# Editing a helical minibinder against UPF0145 protein HZB67_06125

A tryptophan stands out from the strands that form the binding site on UPF0145 protein HZB67_06125. Around it lie other aromatic and aliphatic side chains, interspersed with polar and charged ones. The starting design, a 67-residue minibinder, lays two helices across this surface.

Target sequence: MIVTTTENIPGHEIKKYVGVVWSSSARAKHLGHDIAAMAKAALVGGELSSYRKMMNEARNDVLQGIIKNAEKIGANAIIGVRLGSTQIMPATVDIFAYGTAVIIEEEKKKK

Starting binder sequence: SDDDSVKEKYRKAMEKLAKEFEKVNEKVQEYAEKNPGDDDPESADKIAEILNEAFMRVVEAMNKALQ

Computed backbone of the complex, before any changes:
């Protein structure tokens, strides 16, 4: 599935706007105790790599989530995709994504 | 011309959605300040549920308006 931050997809025509899709990280994976322990360890012991890996996994999970949600409503692409985060507690971050689910077709070259 | 109108409708909806998400984030941060449950995973889960329900409500309202 094509996923883009732009309004258009070069070489493709938007046939239908299906709706807005969104997803957030599985919040249980990033519970306050685990995030707090990793953040403190990163500040004192330099374990930034474990924290970054957890945040990258959360980002990938939300992107896969909007892809699945777009598929459920019959879309084959997502345009205008945005990622965001909200710090909900000192050691807890929620990551989310949203975009516009569309149906696209490849443009035929005109001769 | 109808296709251009639908495109502009979705562009405006996405701008409004971003603003509504900012409002939700502010309200969740106010809730978290009034209910300090540092290092309590059940409190973090509860706040995340409130946030996700608010996001869900905003998106549902937006999709209904786009119909």
């Amino acid at each position: 599935m094509i996923v883009t931050t732009t309004e258009n997809i070069p070489g493709h025509e938007i046939k239908k706007y299906v709706g807005v899709v969104w997803s957030s990280s599985a919040r249980a994976k990033h519970l306050g105790h685990d995030i707090a322990a990793m953040a403190k360890a990163a500040l004192v012991g330099g374990e930034l790599s474990s924290y970054r890996k957890m945040m990258n996994e959360a980002r990938n999970d939300v992107l896969q989530g909007i892809i699945k949600n777009a598929e459920k409503i019959g879309a084959n692409a997502i345009i205008g995709v945005r990622l965001g985060s909200t710090q909900i507690m000192p050691a807890t971050v929620d990551i989310f994504a949203y975009g516009t689910a569309v149906i696209i077709e490849e443009e035929k070259k005109k001769k | 011309s109808d296709d251009d109108s639908v495109k502009e409708k979705y562009r405006k909806a996405m701008e409004k959605l971003a603003k509504e998400f900012e409002k939700v984030n502010e309200k969740v941060q106010e809730y978290a300040e009034k209910n300090p449950g540092d290092d309590d995973p059940e409190s973090a889960d509860k706040i995340a549920e409130i946030l996700n329900e608010a996001f869900m409500r905003v998106v549902e309202a937006m999709n209904k308006a786009l119909q």

All structures and binding effects here are computed estimates, which only experiments could confirm. Each variant is compared with the baseline, the best design up to that point. Edited positions always belong to the binder.

## 1. Positions 15 and 39

The edits are E to D at position 15, in helix 1, and D to Q at position 39, in the connecting loop. Neither original residue has a consistent partner on the target.

The pair is computed to be favorable and becomes the baseline. D15 forms a salt bridge with target R82, and Q39 rests against target M89 and P90. Binder M14 also gains contact with target R82, and binder N52 with target W22. Recruiting idle positions probably helps, though their shares cannot be separated.

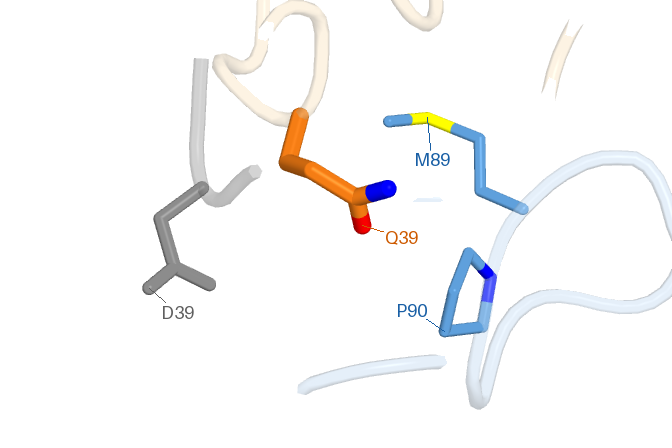
D to Q at position 39 beside target M89 and P90, with the old binder laid onto the new pose, the old side chain gray, the new one orange and target residues blue. The close-ups each come from a single predicted structure, whose polar contacts are dashed; the text counts only contacts that most of the models share.

## 2. Positions 44 and 47

Helix 2 takes A to K at position 44 and I to L at position 47. A44 grazes target L31 and M89, while I47 lies against target I88.

This variant is computed to be strongly unfavorable and is dropped. It cannot be placed reliably on the target, so its contacts are unknown. A long, charged lysine may not fit where alanine does, but either edit could be responsible.

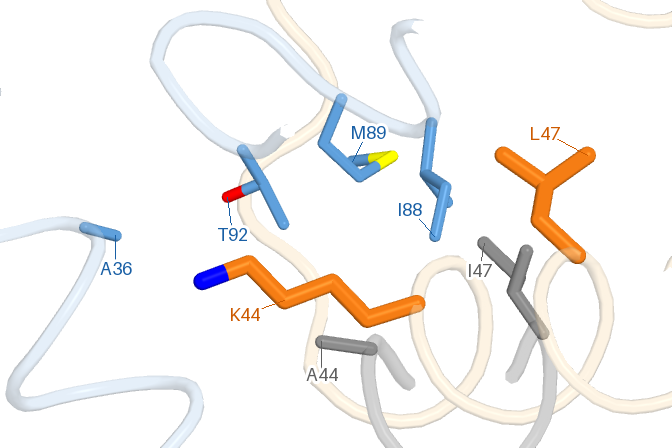
A to K at position 44 and I to L at position 47, with target A36, I88, M89 and T92.

## 3. Positions 41 and 63

At opposite ends of helix 2 come P to Q at position 41 and N to M at position 63. P41 leans on target H33. N63 sits against target V20 and hydrogen-bonds to its backbone.

The computed effect is strongly unfavorable, so the baseline stands. No dependable binding arrangement emerges. Methionine cannot reproduce the amide's hydrogen bond, a plausible cause, although the proline edit is not excluded.

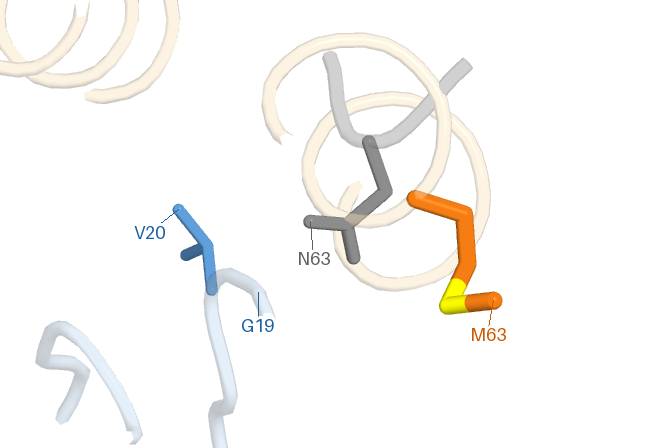
N to M at position 63 near target G19 and V20, with the variant laid onto the earlier design's pose.

## 4. Position 44

A to K at position 44 now comes alone, replacing the methyl group that skims target L31 and M89.

It is computed to be strongly unfavorable and is discarded. The binder's placement is again uncertain. Lysine is thus enough to account for the result of variant 2, perhaps through its bulk or its charge.

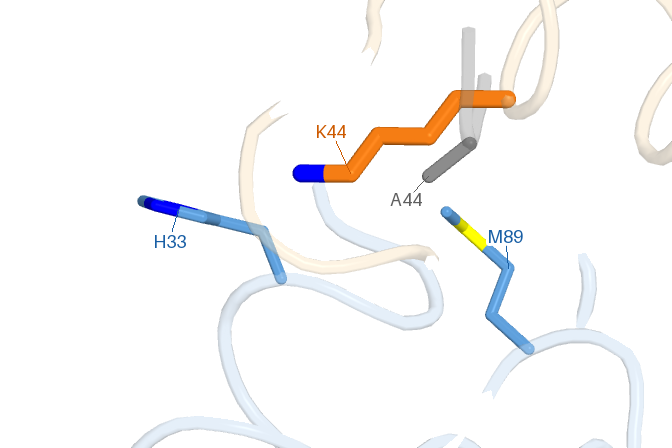
A to K at position 44 near target H33 and M89, with the variant laid onto the earlier design's pose.

## 5. Positions 47 and 56

This variant combines I to L at position 47 with M to D at position 56, both in helix 2. I47 contacts target I88, and M56 contacts target W22.

Together the edits are computed to be favorable, and both enter the baseline. L47 keeps target I88 and also reaches M89. D56 stays against target W22 and adds a hydrogen bond, as a carboxylate can with an indole NH. Either the reshaped packing or the new polar contact could supply the gain.

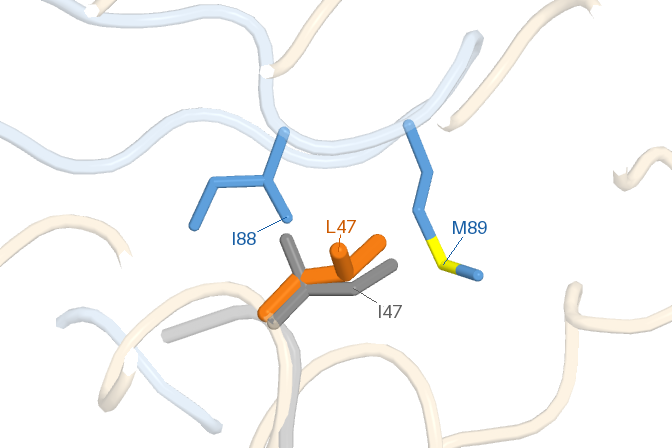
I to L at position 47, with target I88 and M89.

## 6. Position 48

The edit is A to I at position 48, where helix 2 makes light contact with target I88.

The computed outcome is neutral, and alanine stays. I48 settles against target A26 and I88. There seems to be room for a larger group, but little reward for filling it.

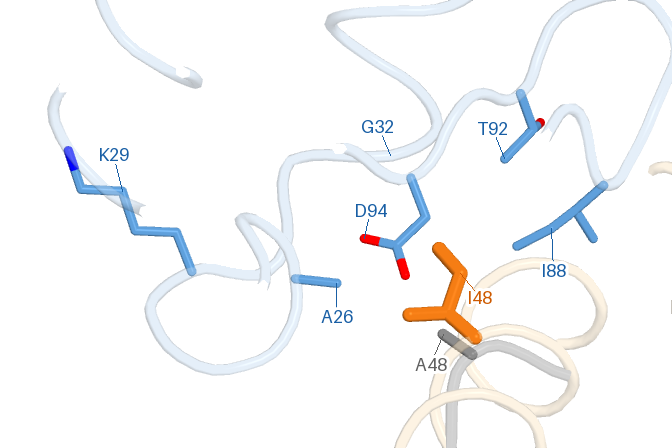
A to I at position 48, with target A26, K29, G32, I88, T92 and D94.

## 7. Positions 10 and 45

Y to N at position 10 accompanies D to H at position 45. In helix 1, Y10 spreads across target Y17, G19, V20 and T100. In helix 2, D45 only brushes target K29.

The combination is computed to be unfavorable and is not kept. N10 retains target Y17 and hydrogen-bonds to T100, but leaves G19 and V20. H45 meets target H33. Binder M14 and D15 both lose target R82, while binder N52 and N63 gain contacts with target D94 and G19, respectively. Losing a broad ring over the flat glycine patch is a likely cost, though it is not isolated.

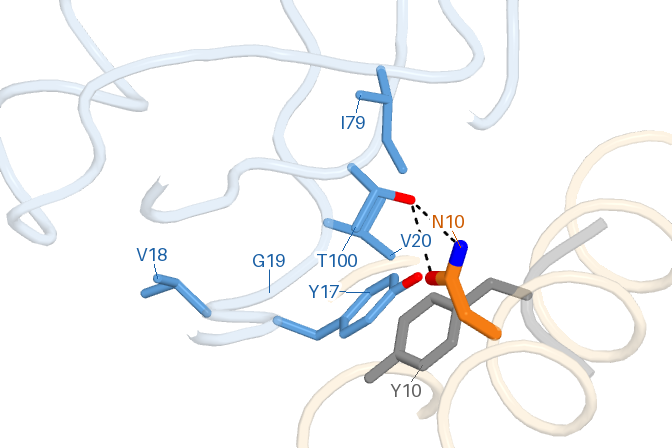
Y to N at position 10, with target Y17, V18, G19, V20, I79 and T100.

## 8. Position 44

A to K at position 44 returns, on a baseline that now carries L47 and D56. Here the alanine lightly meets target I88, M89 and T92.

Once more the edit is computed to be strongly unfavorable, and alanine remains. This time K44 is modelled against target M89. That contact alone does not explain the penalty, but a large, charged group may be hard to accommodate in this mostly nonpolar spot.

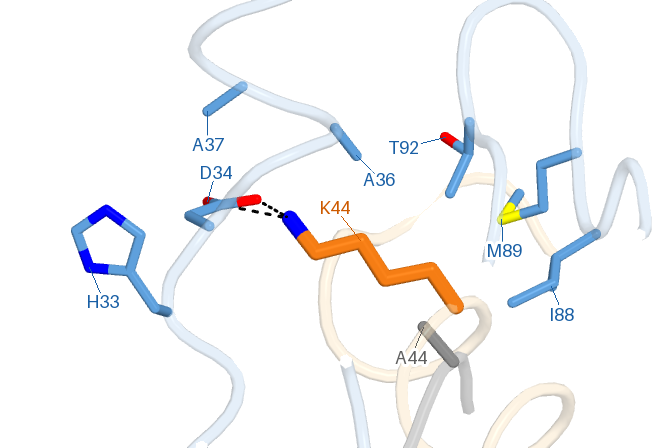
A to K at position 44, with target H33, D34, A36, A37, I88, M89 and T92.

## 9. Position 51

Midway along helix 2, the edit is L to K at position 51. The leucine lies against target T86 and D94.

Computed to be favorable, this variant becomes the baseline. K51 preserves both contacts and forms a salt bridge with target D94. Its hydrocarbon stem probably stands in for leucine, while its amino group gives the carboxylate a partner. In helix 1, N25 gains a hydrogen bond to the target S85 backbone, V28 reaches target T86, and L17 shifts from target Y98 to V20.

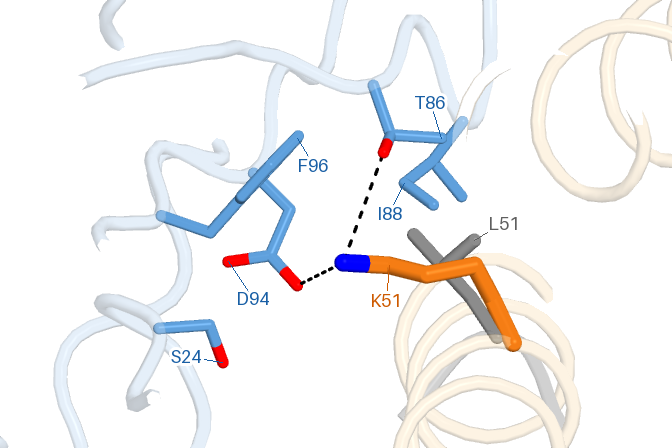
L to K at position 51, with target S24, T86, I88, D94 and F96.

## 10. Position 25

N to G at position 25 removes a helix 1 side chain that hydrogen-bonds to target T86 and the backbone of S85.

The change is computed to be neutral and is not adopted. G25 hardly reaches target T86, binder V28 loses that same residue, and binder Q39 loses target P90. The hydrogen bonds may be worth little more than those water would provide.

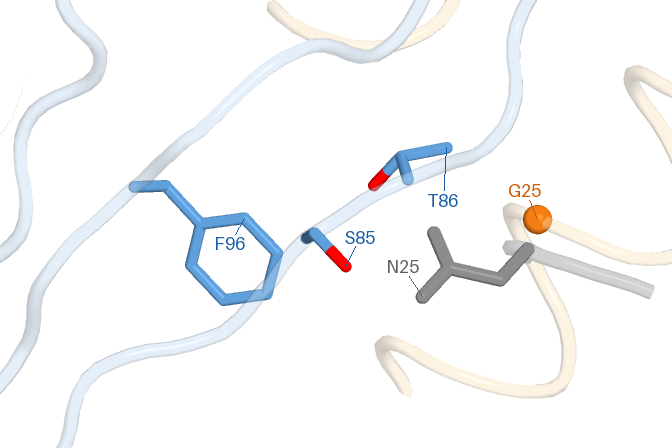
N to G at position 25, with target S85, T86 and F96.

## 11. Positions 7 and 56

The edits are K to R at position 7, in helix 1, and D to F at position 56. In this baseline, K7 hydrogen-bonds to target N8. D56 hydrogen-bonds to target W22 and forms a salt bridge with R27.

Their computed effect is about neutral, leaving the baseline unchanged. R7 only skims target E7 and Y17, and F56 scarcely meets target W22. Binder L17 and V59 lose target V20. Unless the edits offset each other, the polar contacts of D56 appear dispensable.

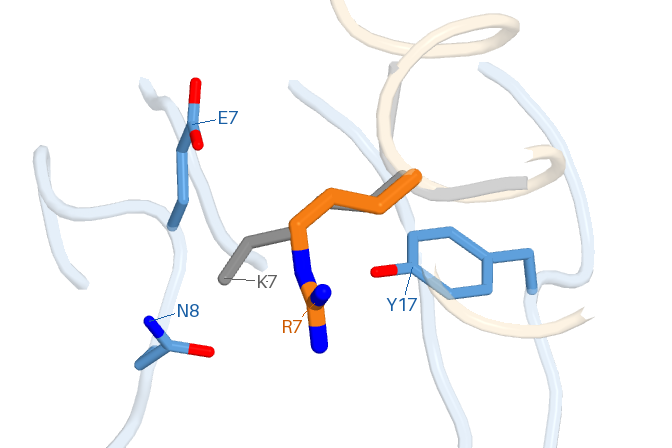
K to R at position 7, with target E7, N8 and Y17.

## 12. Position 66

Near the end of helix 2, L to F at position 66 replaces a residue in marginal contact with target V20.

This edit is computed to be unfavorable, so leucine is retained. F66 finds no lasting partner on the target. Binder L17 moves from target V20 to Y98, and binder N63 picks up target G19. These small shifts do not clearly explain the result.

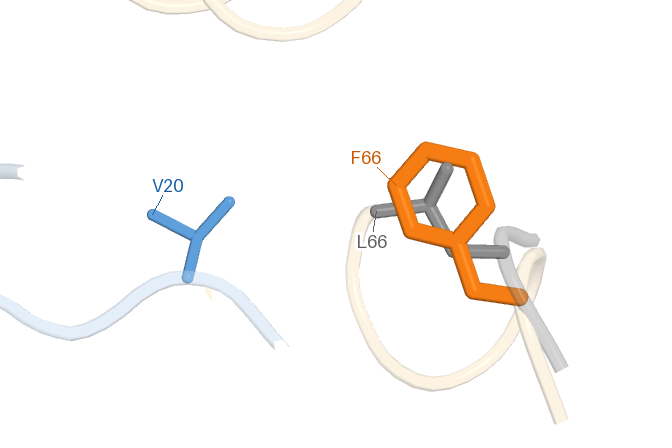
L to F at position 66, with target V20.

## 13. Positions 10 and 63

Y to A at position 10 is paired with N to D at position 63. Y10 covers target Y17, G19, V20 and T100, and N63 hydrogen-bonds to the target V20 backbone.

The variant is computed to be strongly unfavorable and is set aside. Both new residues make only faint contact. Binder V6 loses target Y17, R11 loses its salt bridge to target E7, and M14 trades target V20 for E7. Binder L17 and A18 gain target Y98. Alanine lacks the ring's surface and aspartate lacks the amide's hydrogen-bond donor, so both edits may loosen this end of the interface.

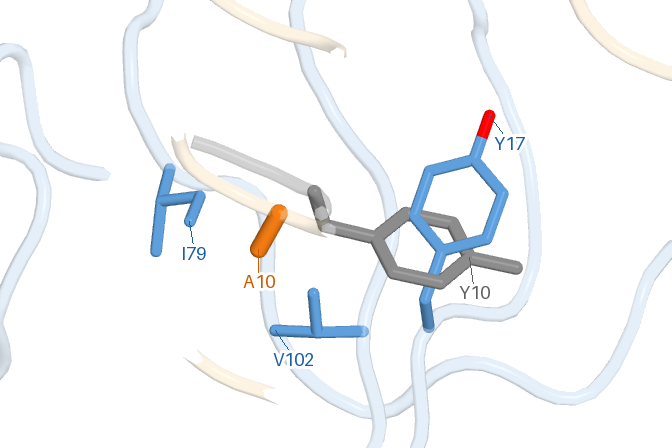
Y to A at position 10 near target Y17, I79 and V102, with the old binder laid onto the new pose.

## 14. Position 53

E to Q at position 53 removes a charge from helix 2, just within reach of target R27.

The result is computed to be neutral, and glutamate stays. Q53 has the same glancing contact, suggesting that this charge contributes little.

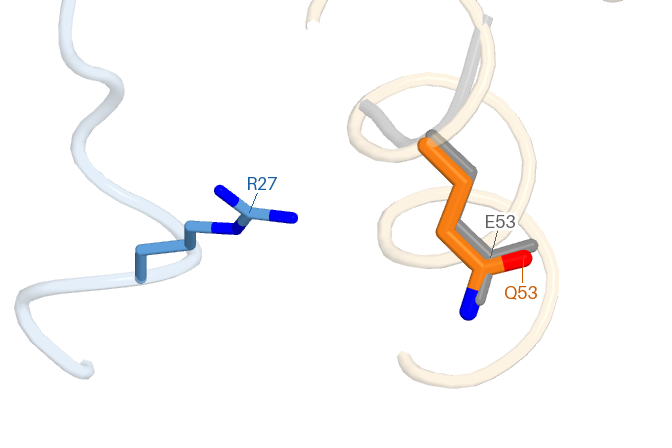
E to Q at position 53, with target R27.

## 15. Positions 41 and 47

P to Q at position 41 now comes with L to M at position 47. P41 rests on target H33, and L47 on target I88.

The pair is computed to make little difference and is not carried forward. Each new residue keeps its predecessor's partner, although binder A48 loses target I88. Tolerance of Q41 here points toward the methionine at position 63 as the problem in variant 3, though the backgrounds differ.

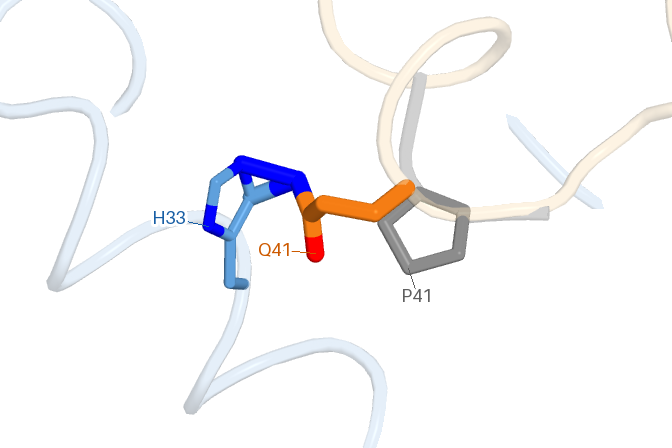
P to Q at position 41, with target H33.

## 16. Positions 29 and 55

The edits are Q to K at position 29 and F to H at position 55. Q29, in helix 1, grazes target Q87. F55, in helix 2, nestles against target W22 and F96.

An unfavorable effect is computed, and the baseline holds. K29 has no persistent contact, H55 keeps both aromatic neighbors, and binder A44 gains target M89. The smaller, more polar histidine probably suits this aromatic patch less well, but a cost from K29 cannot be ruled out.

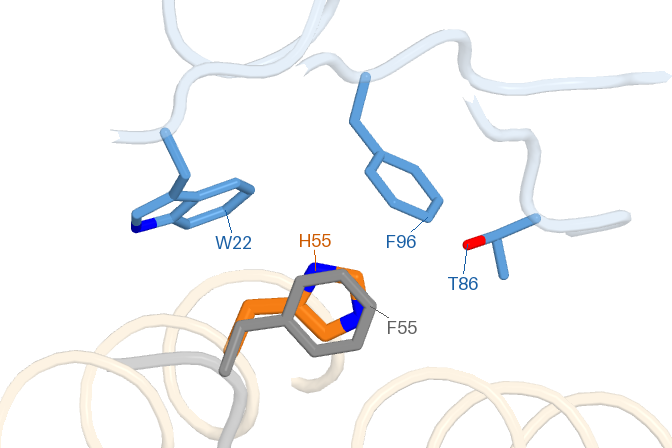
F to H at position 55, with target W22, T86 and F96.

## 17. Positions 28 and 29

Helix 1 takes V to I at position 28 and Q to Y at position 29. V28 contacts target T86 and I88, while Q29 sits at the fringe of target Q87.

These edits are computed to be neutral, and neither is kept. Both new residues repeat the old contacts, and binder A44 gains target M89. The added bulk apparently finds little extra surface to cover.

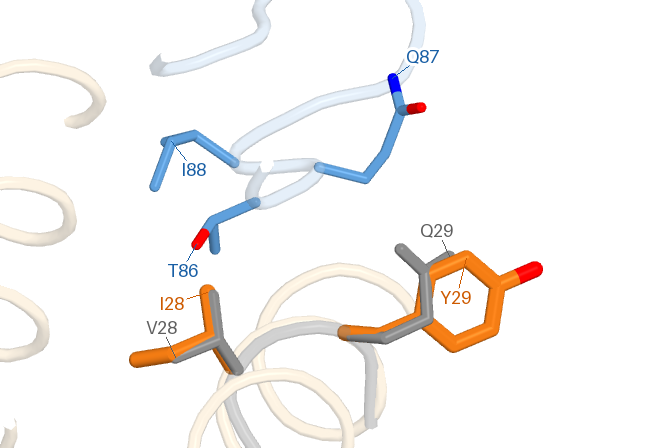
V to I at position 28 and Q to Y at position 29, with target T86, Q87 and I88.

## 18. Positions 45 and 48

Helix 2 receives D to E at position 45 and A to G at position 48. In this baseline, D45 hydrogen-bonds to target H33 and A48 lies against target I88.

With a computed effect near neutral, the baseline stays. E45 gives up the hydrogen bond and brushes target H30, G48 keeps only slight contact with target I88, and binder V59 loses target V20. The lost contacts seem to be minor ones.

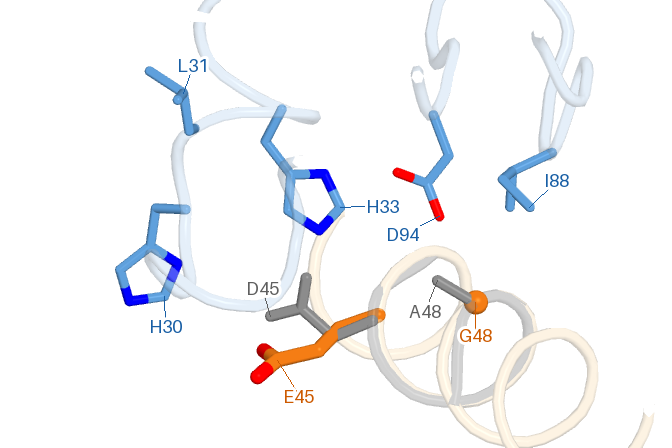
D to E at position 45 and A to G at position 48, with target H30, L31, H33, I88 and D94.

## The resulting design

The best design is variant 9, which differs from the start by D15, Q39, L47, K51 and D56. It is computed to be far more favorable than the starting binder, and its interface is predicted with confidence.

Final binder sequence: SDDDSVKEKYRKAMDKLAKEFEKVNEKVQEYAEKNPGDQDPESADKLAEIKNEAFDRVVEAMNKALQ

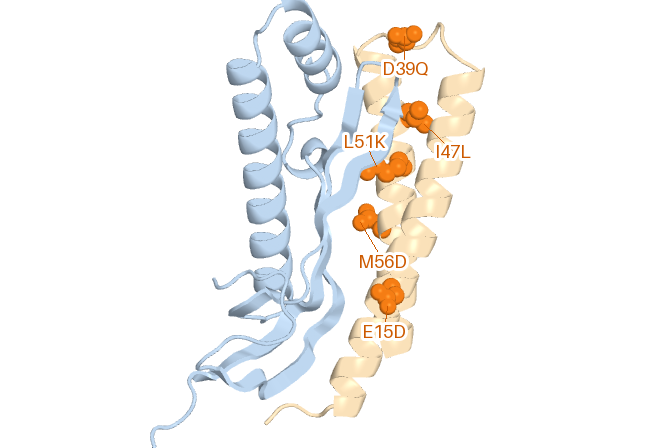
The whole final complex, with the target pale blue, the binder pale orange and the side chains that differ from the start as orange spheres.

## What this target wants from a binder

The predictions favor a nonpolar core laid across the target's strands. Binder Y10 covers the patch around target G19, and binder F55 meets target W22 and F96. An amide at position 63 hydrogen-bonds to the target V20 backbone. The case for large aromatics at 10 and 55 and asparagine at 63 rests on paired edits. Binder M14, F21 and V59 complete the modelled core but are never varied.

Around that core, the predictions favor matching the target's charges while preserving packing. Lysine at position 51, facing target D94, is the clearest case. Aspartate at 15 with glutamine at 39 is also favored, as is leucine at 47 with aspartate at 56, although the latter two positions accept other residues.

Positions 25, 48 and 53 tolerate the edits tried, so an extra contact or hydrogen bond need not improve predicted binding. The predictions favor keeping the small alanine at 44, and argue most firmly against lysine there. They also discourage phenylalanine at 66 and, less certainly, shrinking the ring at 10, making 55 polar or giving up the amide at 63.